Researcher: The target is a DUF7793 domain-containing protein from Archangiaceae: MEVRSQSIWRDGDGIIRAKMKPGIEIGLEDAREAVRAIAGLCEGIQRPVLVDMTALRAMDRAARVYFAGPETAQVESAAALIVSSPLTRAIGNFFMGLNKPLFPTRLFTSEAEALAWLKTFLR

The starting nanobody, numbered sequentially along its chain, is: QVQLVESGGGLVQTGDSLRLSCAASGRTSETLAMGWFRQAPGKERELVAAIFLNIDFTYYADFAKGRFTISRDNAKNMLYLRMSSLKPEDTAVYYCAAKVLRPGSKGYVNFYYWGQGTQVTVSS

Modelled complex:
């Protein structure tokens, strides 16, 4: 499904996939919208999420706090953040170190490695 | 601590409607979601419907869509399940449950508090 900031779907293994749209800057309402979309795909349980951040330009503080918080935690069991540039790596590291998500979160540059890690969180 | 007490179960006929109620008390301010589960004899407990209190989302299992409605009275700390067009396969013990972020654990968000259950029996 499509929301303003990203494409979100559940893959064949039950992992939630989120791909940021090119050049997007994410605010709080985008974060709320994304979490509701993930909830609709989770079928009542937490699921691991792969987040492709490679096209992301910016994410404001309110969005980062929301993505690290209890609303997101009730739908995400773990998050793998795909980064590709100094910018996205910095955003990801800042998110993990300052916002301290309520669920297991790791940065990856390889989708294959990210998926392998996320599969350890499947029911 | 959250206490949950279900009521409204009983014996009904196929096609009937029934409303289940769940009274919540105690420390309800940290509840992230409330929901209804059911368990038929010899079957695994399954989620029927849930309201995610801190996001704008309500979940229904496929078998419940179009027949069951979950709702909440926040002022009274009541959760409801209105069941219509009941079928014999809806026969089960129905449980009210509350999802919380458990103290001292990071990332664990489970339905931790449970009521005693209320029996719903649907005859043909």
């Amino acid at each position: 499904m499509e929301v303003r900031s990203q494409s979100i779907w559940r893959d064949g293994d039950g992992i939630i996939r989120a791909k940021m749209k090119p050049g997007i800057e994410i605010g709080l309402e985008d974060a709320r919208e994304a979490v509701r979309a993930i909830a609709g795909l989770c079928e009542g349980i937490q699921r691991p999420v792969l987040v492709d951040m490679t096209a992301l330009r910016a994410m404001d503080r309110a969005a980062r706090v929301y993505f690290a918080g209890p609303e997101t935690a009730q739908v995400e069991s773990a998050a793998a953040l795909i980064v590709s540039s100094p910018l996205t790596r910095a955003i990801g590291n800042f998110f993990m170190g300052l916002n301290k998500p309520l669920f297991p979160t790791r940065l990856f540059t390889s989708e294959a490695e990210a998926l392998a890690w996320l599969k350890t969180f499947l029911r | 601590q959250v206490q949950l007490v279900e009521s409204g179960g009983g014996l009904v006929q196929t096609g009937d409607s029934l409303r289940l109620s769940c009274a919540a008390s105690g420390r309800t301010s940290e509840t992230l979601a409330m929901g209804w589960f059911r368990q038929a004899p010899g079957k695994e407990r399954e989620l029927v419907a849930a309201i995610f209190l801190n996001i704008d989302f309500t979940y229904y299992a496929d078998f419940a869509k179009g027949r069951f409605t979950i709702s909440r009275d926040n002022a009274k700390n009541m959760l409801y399940l209105r069941m219509s067009s009941l079928k014999p396969e809806d026969t089960a013990v129905y449980y009210c449950a509350a999802k919380v972020l458990r103290p001292g654990s990071k990332g664990y968000v489970n339905f931790y508090y449970w009521g005693q259950g209320t029996q719903v029996t649907v005859s043909s």

Modeller: All structures and changes in binding discussed here are computed predictions, not laboratory measurements.

Researcher: The first replacement is Leu32→Ile in the binder's CDR1, where leucine rests against the target's Pro70 and Gln74. What happens?

Modeller: It comes out far behind the starting design in the prediction, with no reliable placement on the target. Isoleucine is just as large but branches closer to the backbone, so shape probably matters here.

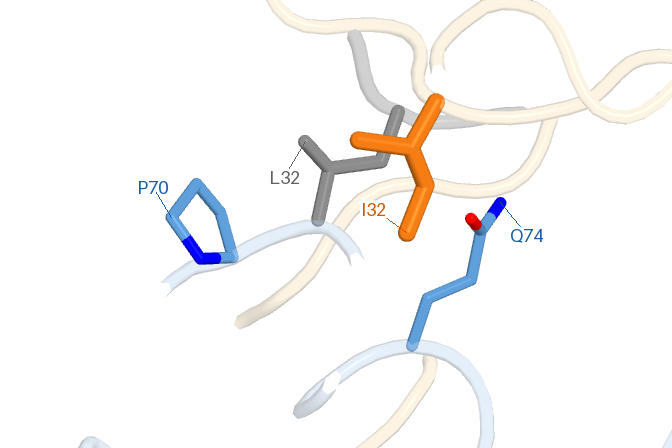
Leu32→Ile beside target Pro70 and Gln74, with the old side chain gray, the new one orange and target residues blue. The close-ups each come from a single predicted structure, whose polar contacts are dashed; only those that persist from model to model count as bonds in the text.

Researcher: What about Asn54→Gly in CDR2 with Gly107→Arg in CDR3? Asn54 lies against target Glu71, while Gly107 grazes target Gln46, Leu102 and Phe103.

Modeller: The pair comes out about level, so the starting design remains the current lead. Gly54 only brushes target Tyr66 and Glu71, and Arg107 skims target Pro101 and Leu102. Both replacements may matter little, or their effects may cancel.

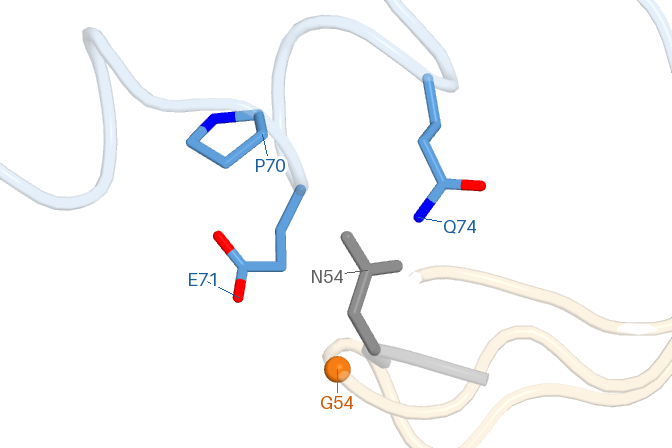
Asn54→Gly with target Pro70, Glu71 and Gln74.

Researcher: Phe57 in CDR2 covers Ala39 and Gly40 on a target helix. How does Phe57→Ile fare?

Modeller: The prediction puts it far behind and finds no dependable binding arrangement. Alanine and glycine leave a shallow patch on a helix, which a flat ring probably covers better than a short, branched side chain.

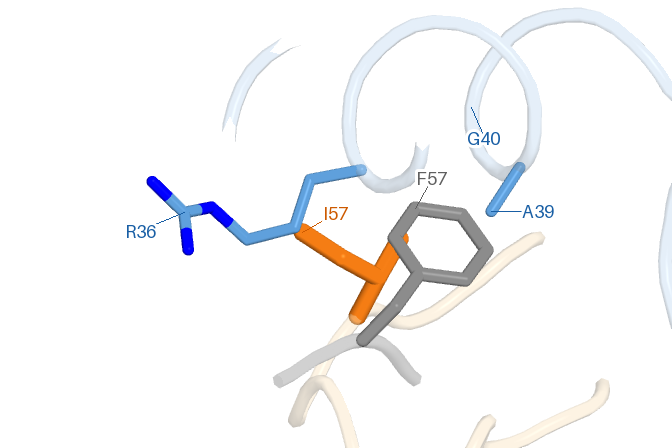
Phe57→Ile with target Arg36, Ala39 and Gly40.

Researcher: And Leu101→Arg in CDR3, where the leucine only just reaches the target's Leu102?

Modeller: That design comes out far behind, and its position on the target is uncertain. So slight an original contact doesn't explain the loss, though a long, charged side chain may be hard to accommodate there.

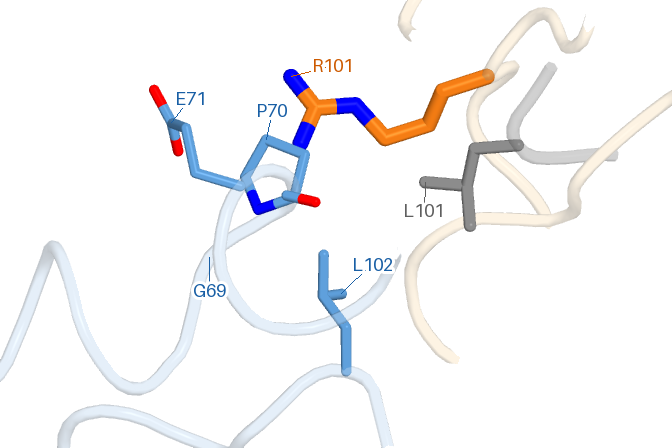
Leu101→Arg laid onto the earlier design's pose, with target Gly69, Pro70, Glu71 and Leu102.

Researcher: Next come Phe52→Tyr and Leu53→Ile, both in CDR2. Phe52 sits against target Gln74, and Leu53 has no lasting target contact.

Modeller: Together they come out ahead in the prediction, and both are carried forward in the current lead. Tyr52 keeps the Gln74 contact and adds target Val75, while Ile53 still has no steady partner. Tyrosine's extra reach is a plausible cause, but the two replacements can't be credited separately.

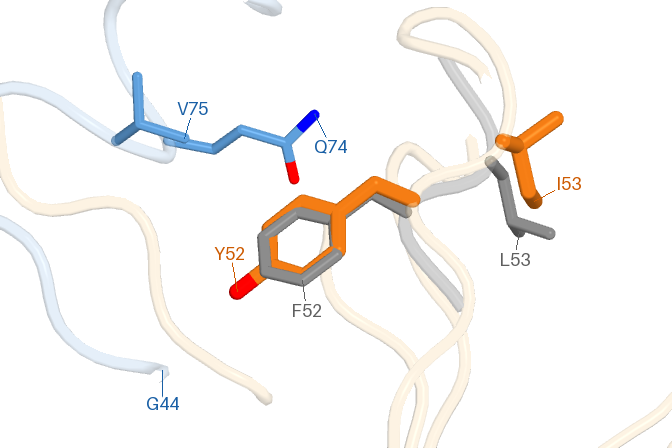
Phe52→Tyr and Leu53→Ile with target Gly44, Gln74 and Val75.

Researcher: What of Phe57→Trp with Gly107→Asn? Phe57 covers target Ala39 and Gly40, and in the current lead Gly107's backbone hydrogen-bonds to the target's Gln46 and to its backbone at Leu102.

Modeller: This comes out far behind, without a convincing predicted complex. Tryptophan may be too bulky for the helix patch, or asparagine may disturb a backbone shape that glycine allows. Either or both could be responsible.

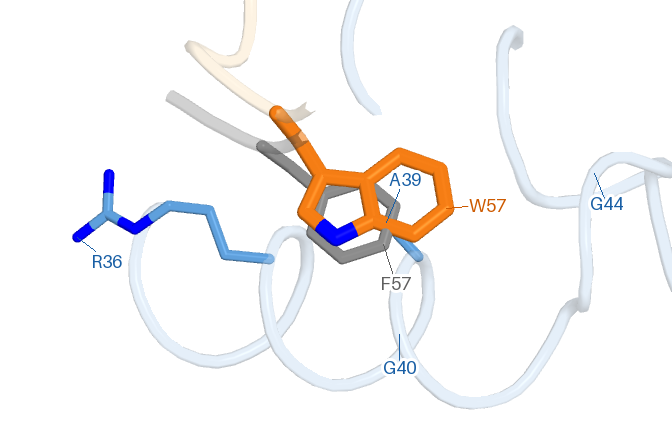
Phe57→Trp with target Arg36, Ala39, Gly40 and Gly44.

Researcher: Lys99 in CDR3 makes only glancing contact with target Gln74 in the current lead. What does Lys99→Arg do?

Modeller: It comes out ahead and joins the current lead. Arg99 both hydrogen-bonds to Gln74 and lies against it, although binder Val109 loses its contact with that residue. Arginine's broad, flat tip offers several hydrogen-bond donors, which probably suits the glutamine better than lysine's amine does.

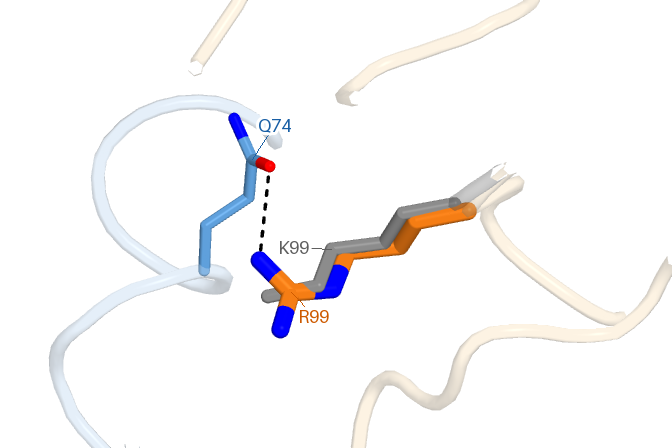
Lys99→Arg with target Gln74.

Researcher: How about Tyr52→Leu, where the ring now leans on target Gln74?

Modeller: In the prediction it falls far behind. Leu52 still meets Gln74, but binder Leu32 loses its backbone hydrogen bond to that residue and Arg99 no longer packs against it. Binder Leu101 trades target Leu102 for Pro70 and Ala73, and binder Lys106 reaches target Phe121. An aromatic ring at 52 may help hold the arrangement around Gln74 together.

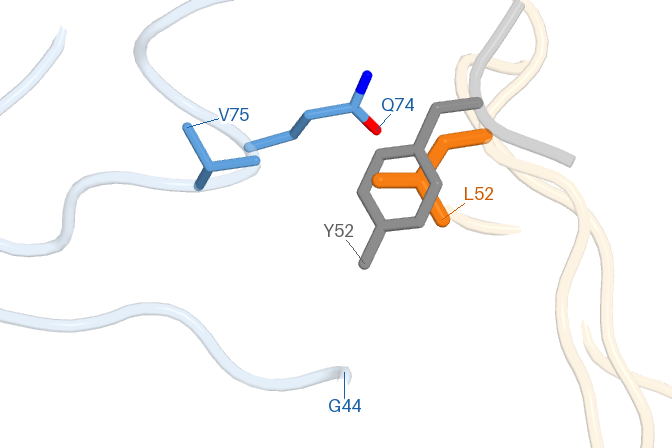
Tyr52→Leu with target Gly44, Gln74 and Val75.

Researcher: Ile55 in CDR2 nestles among target Val35, Arg36 and Glu71, and its backbone hydrogen-bonds to Arg36. What follows from Ile55→Thr?

Modeller: The design comes out far behind the current lead and can't be placed with confidence. Threonine keeps the branching but is smaller and polar, so it probably fills this space between target helices poorly.

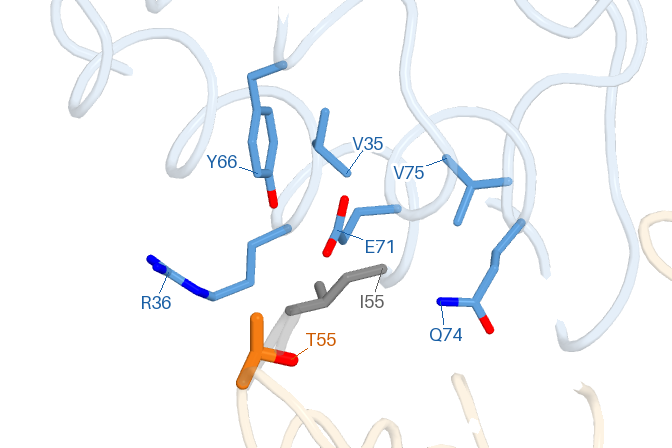
Ile55→Thr laid onto the earlier design's pose, with target residues including Val35, Arg36 and Glu71.

Researcher: Suppose Leu32→Ile is made in the current lead. Leu32 touches target Pro70 and Gln74, with a backbone hydrogen bond to the latter.

Modeller: It comes out behind. Ile32 keeps the packing against Gln74 but loses Pro70 and the hydrogen bond. Other contacts rearrange: binder Tyr52 gains target Ala39, for example, while binder Tyr59 loses target Gly44. Leucine's shape seems better at spanning Pro70 and Gln74.

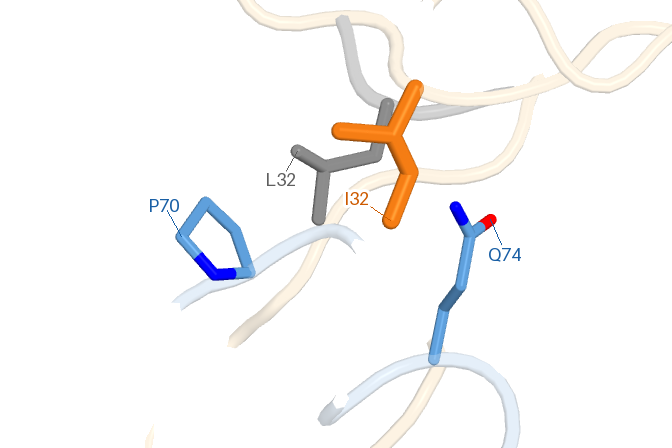
Leu32→Ile with target Pro70 and Gln74.

Researcher: And Phe57→Gln, replacing the ring over target Ala39 and Gly40?

Modeller: That lands far behind in the prediction. Gln57 hydrogen-bonds to the backbone of target Arg36, but the binder shifts. Its Tyr52 picks up target Ala39 and Gly44, its Leu32 leaves target Pro70, and both Leu32 and Arg99 lose hydrogen bonds to target Gln74. The new polar contact apparently can't substitute for the ring's packing.

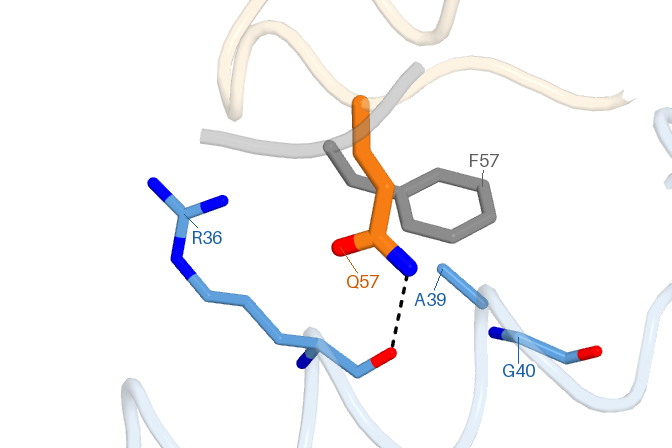
Phe57→Gln with target Arg36, Ala39 and Gly40.

Researcher: Ala33 in CDR1 hardly reaches target Gln74. How does Ala33→Arg compare?

Modeller: This design comes out ahead and becomes the current lead. Arg33 hydrogen-bonds to the backbone of Gly44 in a target loop, probably because it has the length and donors that alanine lacks. Binder Arg99 adds a bond to target Gln74's backbone, binder Leu101 moves from target Leu102 to Pro70, and binder Tyr108 takes up Leu102. Those gains seem to outweigh the loss of Leu32's backbone bond and Arg99's packing at Gln74.

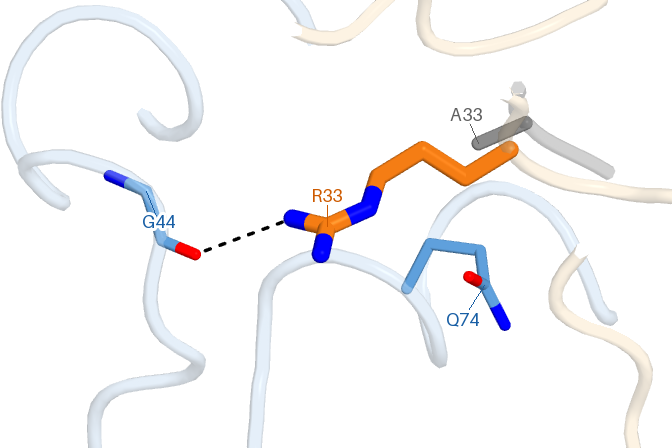
Ala33→Arg with target Gly44 and Gln74.

Researcher: What about Asn54→Tyr with Phe57→Asn? The old residues contact target Glu71 and the Ala39–Gly40 patch, respectively.

Modeller: The pair comes out far behind, with no trustworthy predicted placement. Losing the phenylalanine is a likely cause, given the other replacements at 57, but the bulkier Tyr54 could contribute too.

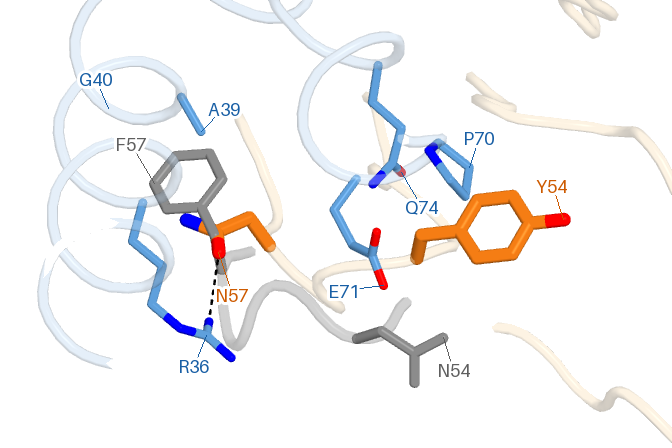
Asn54→Tyr and Phe57→Asn with target residues including Ala39, Gly40 and Glu71.

Researcher: Take Ile55→Leu with Gly104→Arg. Ile55 touches target Val35, Arg36 and Glu71, while Gly104 in CDR3 has no consistent target contact.

Modeller: The prediction places this behind the current lead. Leu55 keeps Val35 and Arg36, including the backbone hydrogen bond, but loses Glu71, and Arg104 finds no steady partner. Isoleucine may bridge the helices better, though replacing a flexible loop glycine could also carry a cost.

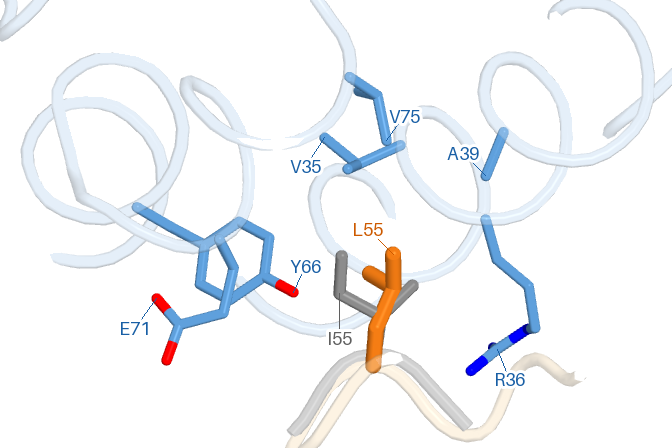
Ile55→Leu with target residues including Val35, Arg36 and Glu71.

Researcher: How does Leu32→Tyr fare, with the leucine resting on target Pro70 and Gln74?

Modeller: It comes out far behind. Tyr32 touches both residues, but binder Asn110 loses its hydrogen bond to Gln74. The larger ring may crowd that area, though the contacts don't fully explain so large a drop.

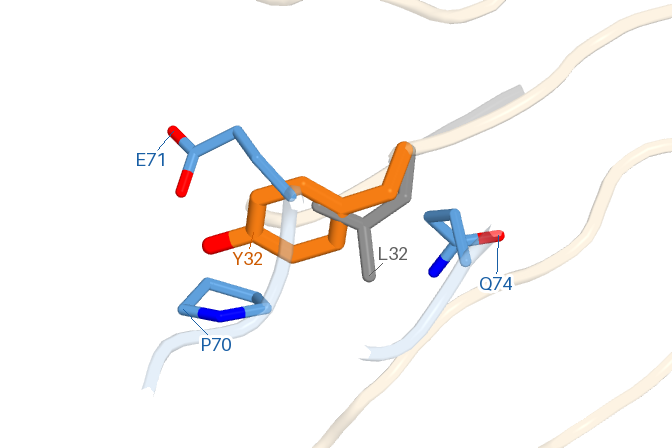
Leu32→Tyr with target Pro70, Glu71 and Gln74.

Researcher: Which design is best overall?

Modeller: The one carrying Ala33→Arg, Phe52→Tyr, Leu53→Ile and Lys99→Arg. It comes out far ahead of the start, with a confidently predicted interface. Its sequence is: QVQLVESGGGLVQTGDSLRLSCAASGRTSETLRMGWFRQAPGKERELVAAIYINIDFTYYADFAKGRFTISRDNAKNMLYLRMSSLKPEDTAVYYCAARVLRPGSKGYVNFYYWGQGTQVTVSS

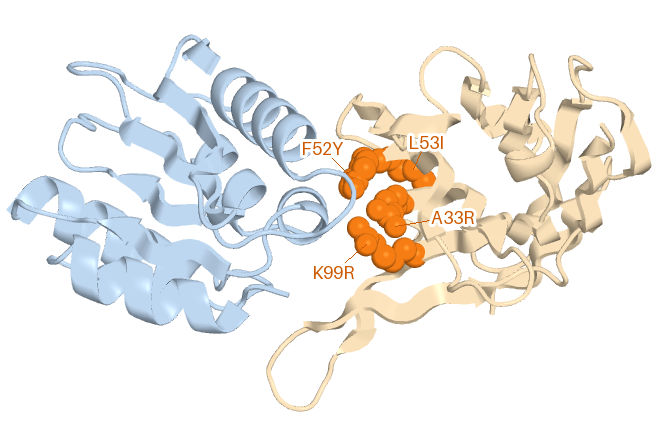
The whole final complex, with the target pale blue, the binder pale orange and the side chains that differ from the start as orange spheres.

Researcher: What does this target want from a binder?

Modeller: The predictions favor surrounding target Gln74 with close packing and hydrogen bonds. On the binder, that means leucine at 32, an aromatic ring such as tyrosine at 52, and arginine at 99, with Asn110 adding another hydrogen bond. They also favor arginine at 33 to reach the backbone of target Gly44, a residue that binder Leu47 and Tyr59 lie against. Along the target helix from Val35 to Gly40, they favor isoleucine at binder position 55 and phenylalanine at 57.

The predicted choices to avoid are isoleucine or tyrosine at 32, leucine at 52, threonine at 55, arginine at 101, and giving up Phe57, since every design without it falls far behind. Arginine is favored where it reaches a specific hydrogen-bond partner, and the predictions show no general benefit from added positive charge.